# Reshaping a nanobody against a MerR-family regulator

The target was a MerR-family transcriptional regulator from Hirschia, and the sequence used may represent just one domain of it. The binding site lay mostly on helices and combined charged side chains with nonpolar and aromatic ones.

Target sequence: MRSYSIGELAKEFEVTPRALRFYEDKDLLHPTRNGMHRVYSYKDRGRLQLILQGKNIGFSLAEIRELLDVYNLEGPRVQMERMLERYQDQVKKLEKQRRDIDGALVQIKEHMKAINDHLAKPSKEVLLQERDRIFKNAEAAE

Starting nanobody (VHH): QVQLVESGGGLVQAEGSLRLSCLVSGDIGMGYILGWYRQAPGKQREFVARISWFGNTKYADSVRGRFTISKDNSKKTLYLQMGSLQPEDTAVYYCRLDGEEDYWGQGTQVTVSS

Predicted structure:
């Protein structure tokens, strides 16, 4: 059966061995031991992929644990059905976040325009200096 | 059972581009990693790129920035877009499914002429 050392998994998925031990401490990964050395199964490699993807798309550790546990308790079909449900919910959440970001970008761009328009106007000091120069020129022409 | 069939290899001039395809058939399960490897004459087979089940990618340093791995789950097809090709990229390219069992395709020849 295929197995992996902590170093092999860490290198493959560009995570630290400390991260892998953390997931073991949280009961998300279940390596066996050969002496002092952890031995990860192919199943553990699959679990790690789900953990990392779940984190990447914004699942909580509790949501990730639920998906991993469903496989062990109810089998892969129920796991896939639960994954679909969770992904559907996450799509709605991410779509709302995207709309919120789009709205924030609109507001920022409008504020930038207003600031730029203001900065293009002469300052009050410059306007007063220009008025003073005009009055001096009118007096000298007289 | 599981079969991997590469296509898209050929002869191309340096700085050219090719896209390799790998059609995956059979029941491949979950948790697999798909990848591309290559073997030049007189050399050992070497890693090129791989994509995890969820789409996370990893590249060999020699191809980073020039090659792009992707997959289309609906077509069950793995791709390798190769750009800025150089003579040292000449090799037989193999598709790999790193699953519960290890599966390899037959290979497709890529030849880059100067």
């Amino acid at each position: 059966m295929r197995s992996y050392s902590i170093g092999e998994l860490a290198k493959e998925f560009e995570v630290t061995p400390r991260a892998l031990r953390f997931y073991e401490d949280k009961d998300l990964l279940h390596p066996t031991r050969n002496g002092m050395h952890r031995v990860y199964s192919y199943k553990d490699r699959g679990r790690l992929q789900l953990i990392l993807q779940g984190k990447n798309i914004g699942f909580s550790l509790a949501e990730i644990r639920e998906l991993l546990d469903v496989y062990n308790l109810e089998g892969p079909r129920v796991q896939m059905e639960r994954m679909l449900e969770r992904y559907q919910d996450q799509v709605k959440k991410l779509e709302k976040q995207r709309r919120d970001i789009d709205g924030a970008l609109v507001q920022i761009k409008e504020h930038m325009k207003a600031i730029n328009d203001h900065l293009a106007k002469p300052s009050k000091e410059v306007l007063l200096q220009e008025r003073d120069r005009i009055f001096k020129n009118a007096e000298a022409a007289e | 059972q599981v079969q991997l069939v590469e296509s898209g290899g050929g002869l191309v001039q340096a700085e050219g581009s090719l896209r390799l395809s790998c059609l995956v058939s059979g029941d491949i399960g979950m948790g697999y990693i798909l990848g591309w490897y290559r073997q030049a004459p007189g050399k050992q087979r070497e890693f090129v790129a791989r994509i995890s089940w969820f789409g996370n990618t990893k590249y060999a340093d020699s191809v980073r920035g020039r090659f792009t791995i992707s997959k289309d789950n609906s077509k069950k097809t793995l791709y390798l877009q190769m750009g800025s090709l150089q003579p040292e990229d000449t090799a037989v390219y193999y598709c790999r499914l790193d699953g519960e069992e290890d599966y390899w395709g037959q290979g497709t020849q890529v030849t880059v002429s100067s």

Residues are numbered sequentially along each chain, with no antibody numbering scheme. Every structure and effect described here was computed, and none was confirmed by experiment.

In the starting model, the nanobody's CDR1 loop hydrogen-bonded through its backbone to target Tyr42 and Gln49. CDR2 placed aromatic rings against target Met83 and formed a salt bridge with Glu12, while CDR3 engaged target Arg2 and Arg45. Each round modified the current lead, initially this design, and was compared with it.

## The CDR1 glycine and the charged flanks

Round 1 tested G31F, which was predicted to be neutral and was not kept. Like the binder's glycine, the phenylalanine made backbone hydrogen bonds to target Tyr42 and Gln49, and its ring also rested against Gly46, Tyr71 and Gln79. There was evidently room for a large side chain, but filling it brought no clear gain.

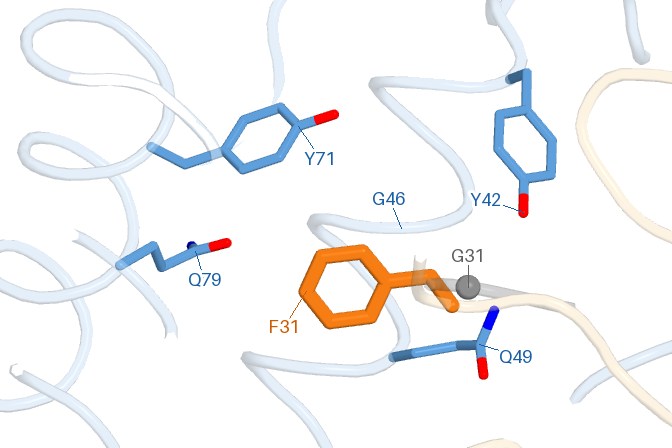
G31F, with the old residue in gray, the new side chain in orange, and target Tyr42, Gly46, Gln49, Tyr71 and Gln79 in blue. These views use one predicted model apiece and draw its polar contacts as dashes; only those that persist from model to model count as bonds in the text.

In round 2, K58E in CDR2 was computed to be unfavorable and was set aside. Binder Lys58 had donated a hydrogen bond to the backbone of target Lys11. Glutamate could not do so, and it brought a negative charge near target Glu14, probably causing repulsion. The backbone hydrogen bond from binder Trp53 to target Gln49 also disappeared.

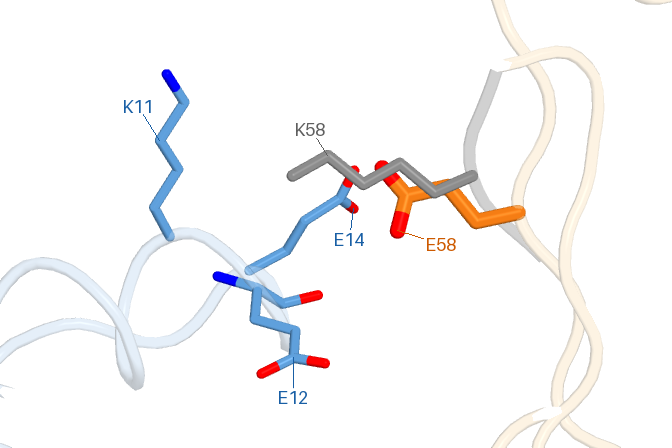
K58E beside target Lys11, Glu12 and Glu14.

Round 3 made D102S in CDR3, and predicted binding was far weaker. Binder Asp102 had only grazed target Arg2, yet the serine variant could not be placed reliably on the target. So slight a contact did not explain so large an effect.

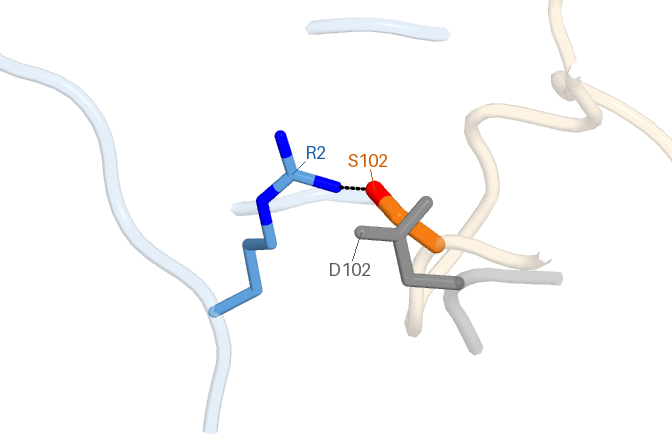
D102S near target Arg2.

D102E, in round 4, was predicted to be strongly deleterious too, again leaving the binding mode uncertain. Because glutamate preserved the charge, charge alone could not account for the value of Asp102, which stayed in the current lead. Its exact geometry may have supported the shape of CDR3.

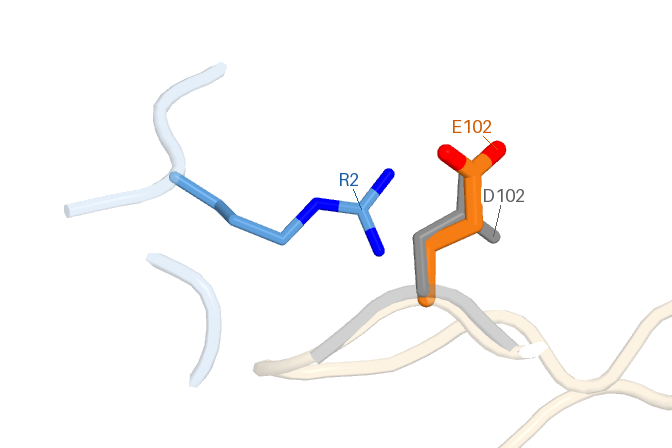
D102E laid onto the earlier design's pose, with target Arg2.

## Around target Phe13

Round 5 introduced I33S in CDR1, which was expected to hurt binding severely. Binder Ile33 had nestled against target Glu12, Phe13 and Arg45, where an aromatic ring and the carbon stems of charged side chains offered a nonpolar surface. Small, polar serine was poorly suited to covering it, and no dependable complex emerged.

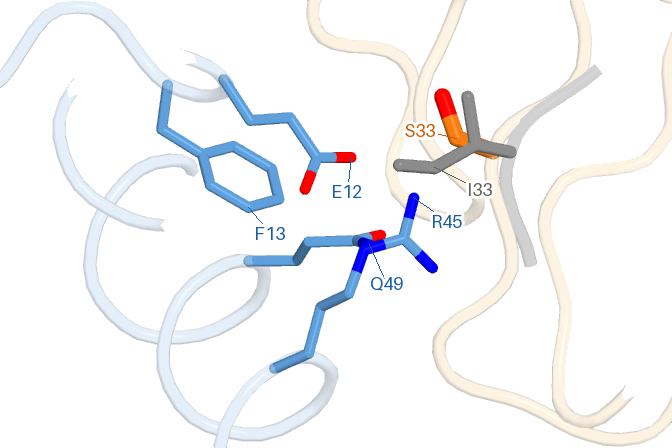
I33S among target Glu12, Phe13, Arg45 and Gln49.

With I33T in round 6, predicted binding was again far weaker, so isoleucine remained. Threonine branches near the backbone as isoleucine does, yet this variant also lacked a reliable placement. The position seemed to need hydrocarbon bulk more than branching.

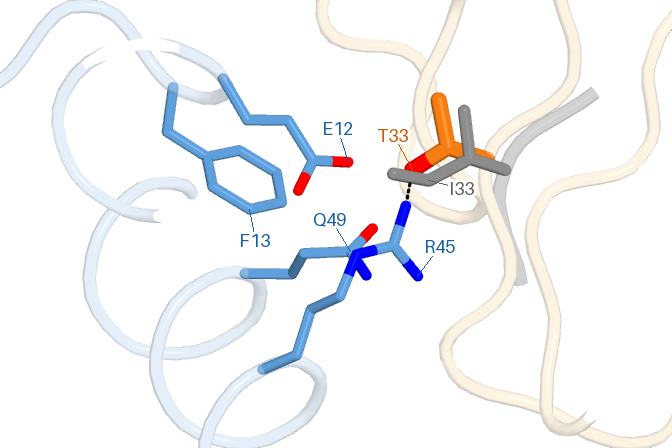
I33T among target Glu12, Phe13, Arg45 and Gln49.

Round 7 tried S52T in CDR2, which was predicted to be beneficial and entered the current lead. Binder Ser52 had brushed target Gln49, and threonine lightly touched Phe13 as well. The added methyl group may have filled a small gap or steadied the loop, although such faint contacts left the cause open.

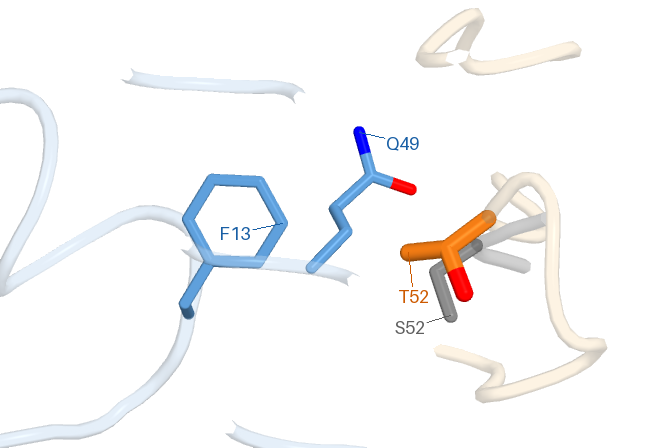
S52T beside target Phe13 and Gln49.

Round 8 combined I33L with E101D in CDR3. The pair was predicted to improve binding, and both substitutions were carried forward. Binder Leu33 lay against target Glu12, Phe13 and Arg45 as isoleucine had, consistent with a need for nonpolar bulk, while position 101 stayed in marginal contact with target Arg2.

Elsewhere, binder Met30 gained contact with target Met83 but lost its packing against Tyr71 and its backbone hydrogen bond to Tyr42. Binder Lys58 gained a hydrogen bond to the backbone of target Glu12, and binder Trp53 lost its backbone bond to target Gln49. Neither substitution was tested alone, so neither could be given the credit.

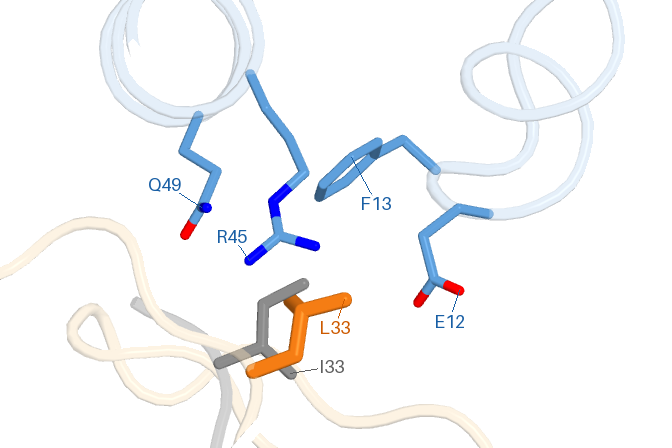
I33L with target Glu12, Phe13, Arg45 and Gln49.

## The helical surface around target Gln49

In round 9, F54Y in CDR2 was predicted to impair binding and was dropped. Binder Phe54 had pressed against target Gln49, Leu50, Gln53 and Met83. Tyrosine kept the glutamine contacts but lost those with nonpolar Leu50 and Met83, suggesting that its hydroxyl was hard to bury there. A backbone hydrogen bond to target Tyr42 also shifted from binder Gly31 to Met30.

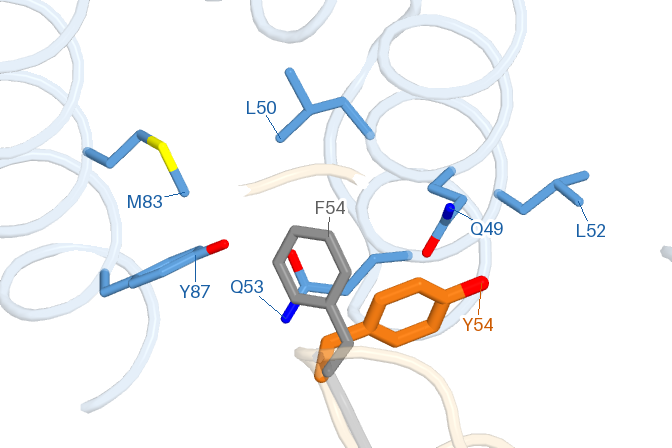
F54Y with target Gln49, Leu50, Gln53, Met83 and Tyr87.

F54N followed in round 10 and was computed to be highly unfavorable, leaving the current lead unchanged. The variant had no trustworthy bound arrangement. A short, polar amide presumably could not replace the ring against target Leu50 and Met83.

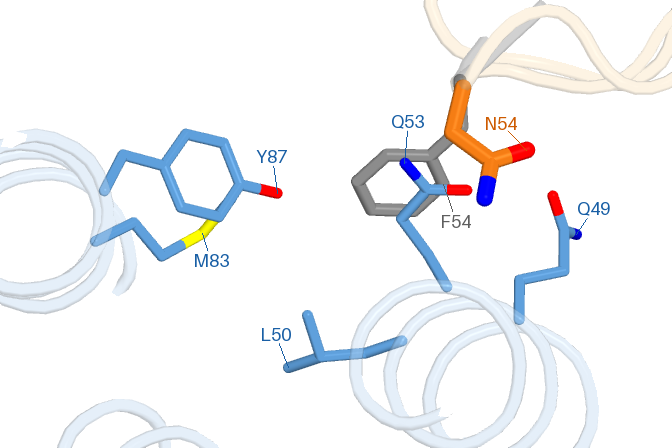
F54N laid onto the earlier design's pose, with target Gln49, Leu50, Gln53 and Met83.

Round 11 returned to CDR1 with G31H, which was predicted to make little difference and was not adopted. In the current lead, the backbone of Gly31 hydrogen-bonded to target Tyr42, Arg45 and Gln49. Histidine kept the Arg45 and Gln49 bonds and leaned on Tyr42 and Gly46, but both it and binder Tyr32 lost their backbone bonds to target Tyr42. These gains and losses may have cancelled.

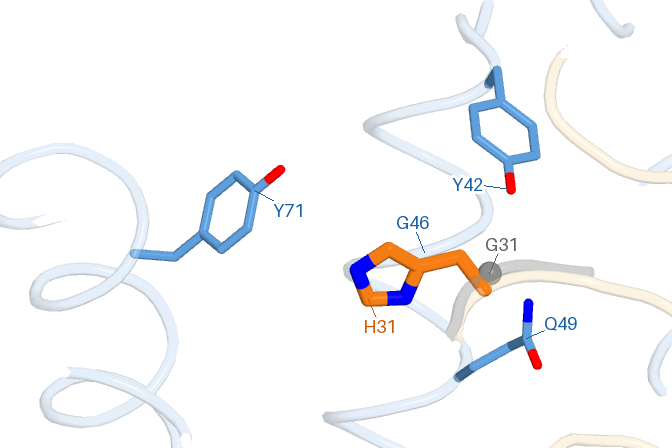
G31H with target Tyr42, Gly46, Gln49 and Tyr71.

For F54K in round 12, predicted binding was much weaker, and phenylalanine was retained. No reliable complex was obtained, plausibly because lysine put a charge against target Leu50 and Met83. Every replacement tried here was more polar than phenylalanine, and those without a ring fared worst.

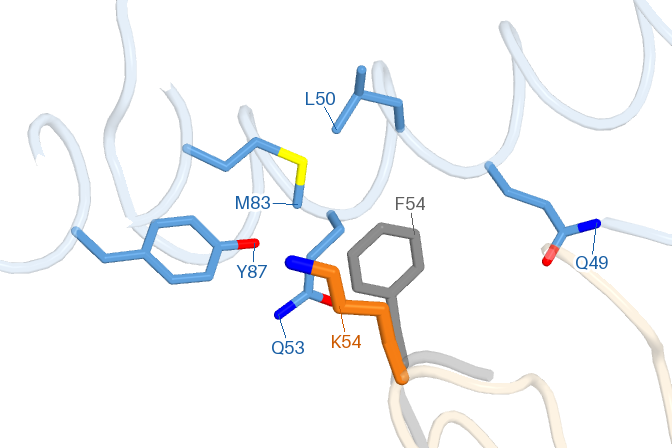
F54K laid onto the earlier design's pose, with target Gln49, Leu50, Gln53 and Met83.

## The target's arginines and Tyr42

Round 13 paired D98T with D102E in CDR3, a combination predicted to be strongly deleterious and not kept. Binder Asp98 had formed salt bridges with target Arg2 and Arg45, which neutral threonine could not reproduce, and the variant's placement was uncertain. However, D102E alone had been very damaging in an earlier lead, so the cost of D98T remained unknown.

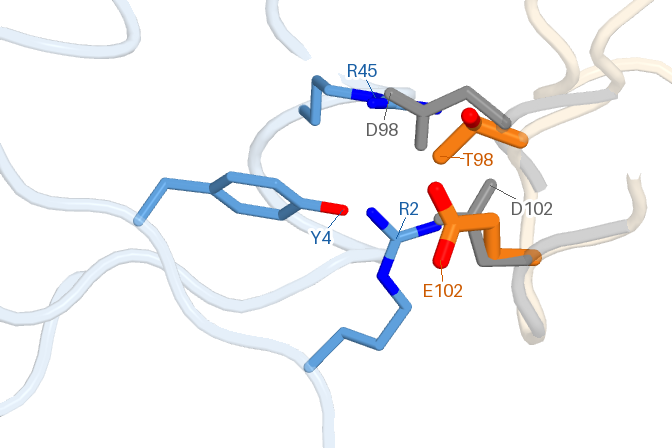
D98T and D102E laid onto the earlier design's pose, with target Arg2, Tyr4 and Arg45.

In round 14, Y32W in CDR1 was expected to hurt binding greatly and was discarded. The backbone of binder Tyr32 had hydrogen-bonded to target Tyr42, whereas tryptophan merely skimmed Arg45 and Gln49. Backbone bonds from binder Gly31 to target Tyr42 and from binder Gly99 to target Arg2 vanished too, suggesting that the larger ring disturbed both CDR1 and CDR3.

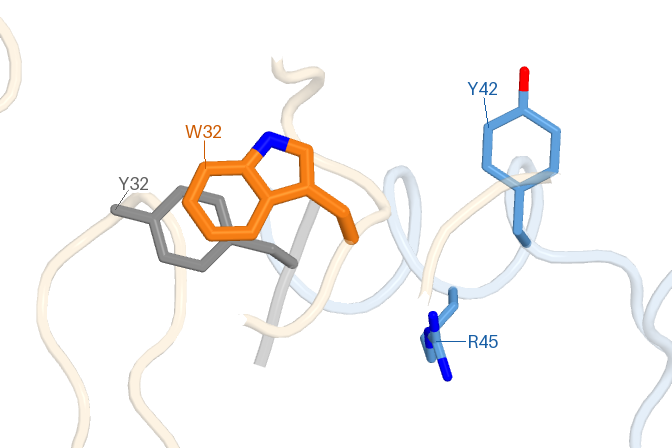
Y32W near target Tyr42 and Arg45.

Round 15 tested G31Y, which was computed to be favorable and joined the current lead. Binder Tyr31 preserved glycine's backbone bonds to target Tyr42, Arg45 and Gln49, settled against Gly46 and Tyr71, and hydrogen-bonded to Gln79, although binder Tyr32 lost its backbone bond to target Tyr42. Neither histidine nor phenylalanine (tested in an earlier lead) had made the Gln79 bond, so the tyrosine hydroxyl was a likely source of the gain.

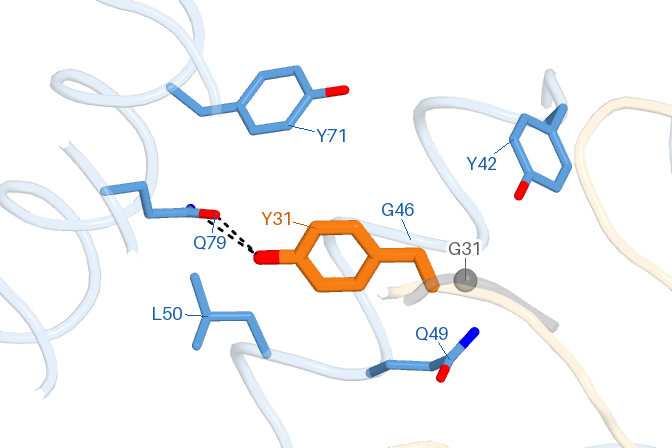
G31Y with target Tyr42, Gly46, Gln49, Tyr71 and Gln79.

## The interface as a whole

The best design carried G31Y, I33L, S52T and E101D. Its predicted binding was far stronger than that of the starting nanobody, and its interface was modelled with confidence.

Final nanobody: QVQLVESGGGLVQAEGSLRLSCLVSGDIGMYYLLGWYRQAPGKQREFVARITWFGNTKYADSVRGRFTISKDNSKKTLYLQMGSLQPEDTAVYYCRLDGEDDYWGQGTQVTVSS

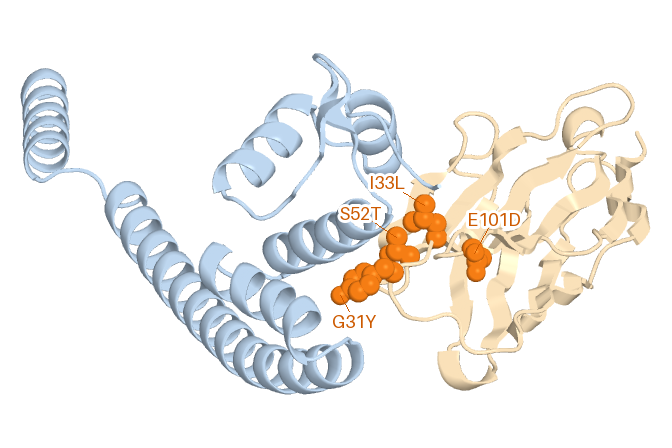
The final complex, with the target in pale blue, the binder in pale orange, and side chains that differ from the start as orange spheres.

Against this target, the predictions favored nonpolar anchors on the binder: a leucine-sized aliphatic side chain at position 33 against target Phe13, and phenylalanine at 54 against target Leu50 and Met83. They also favored threonine at binder position 52 and tyrosine at 31. A ring hydroxyl appeared useful at 31, where it found a partner in target Gln79, but costly at 54, where it faced nonpolar groups.

Around these anchors, the preferred model matched charges and polar groups. Binder Arg50 and Lys58 engaged target Glu12 and the nearby backbone, and binder Asp98 paired with target Arg2 and Arg45, although Arg50 was never varied and Asp98 never varied alone. On the binder, the predictions argued against small polar residues at 33, added polarity at 54, an acid at 58, tryptophan at 32, and replacing Asp102, however peripheral it looked.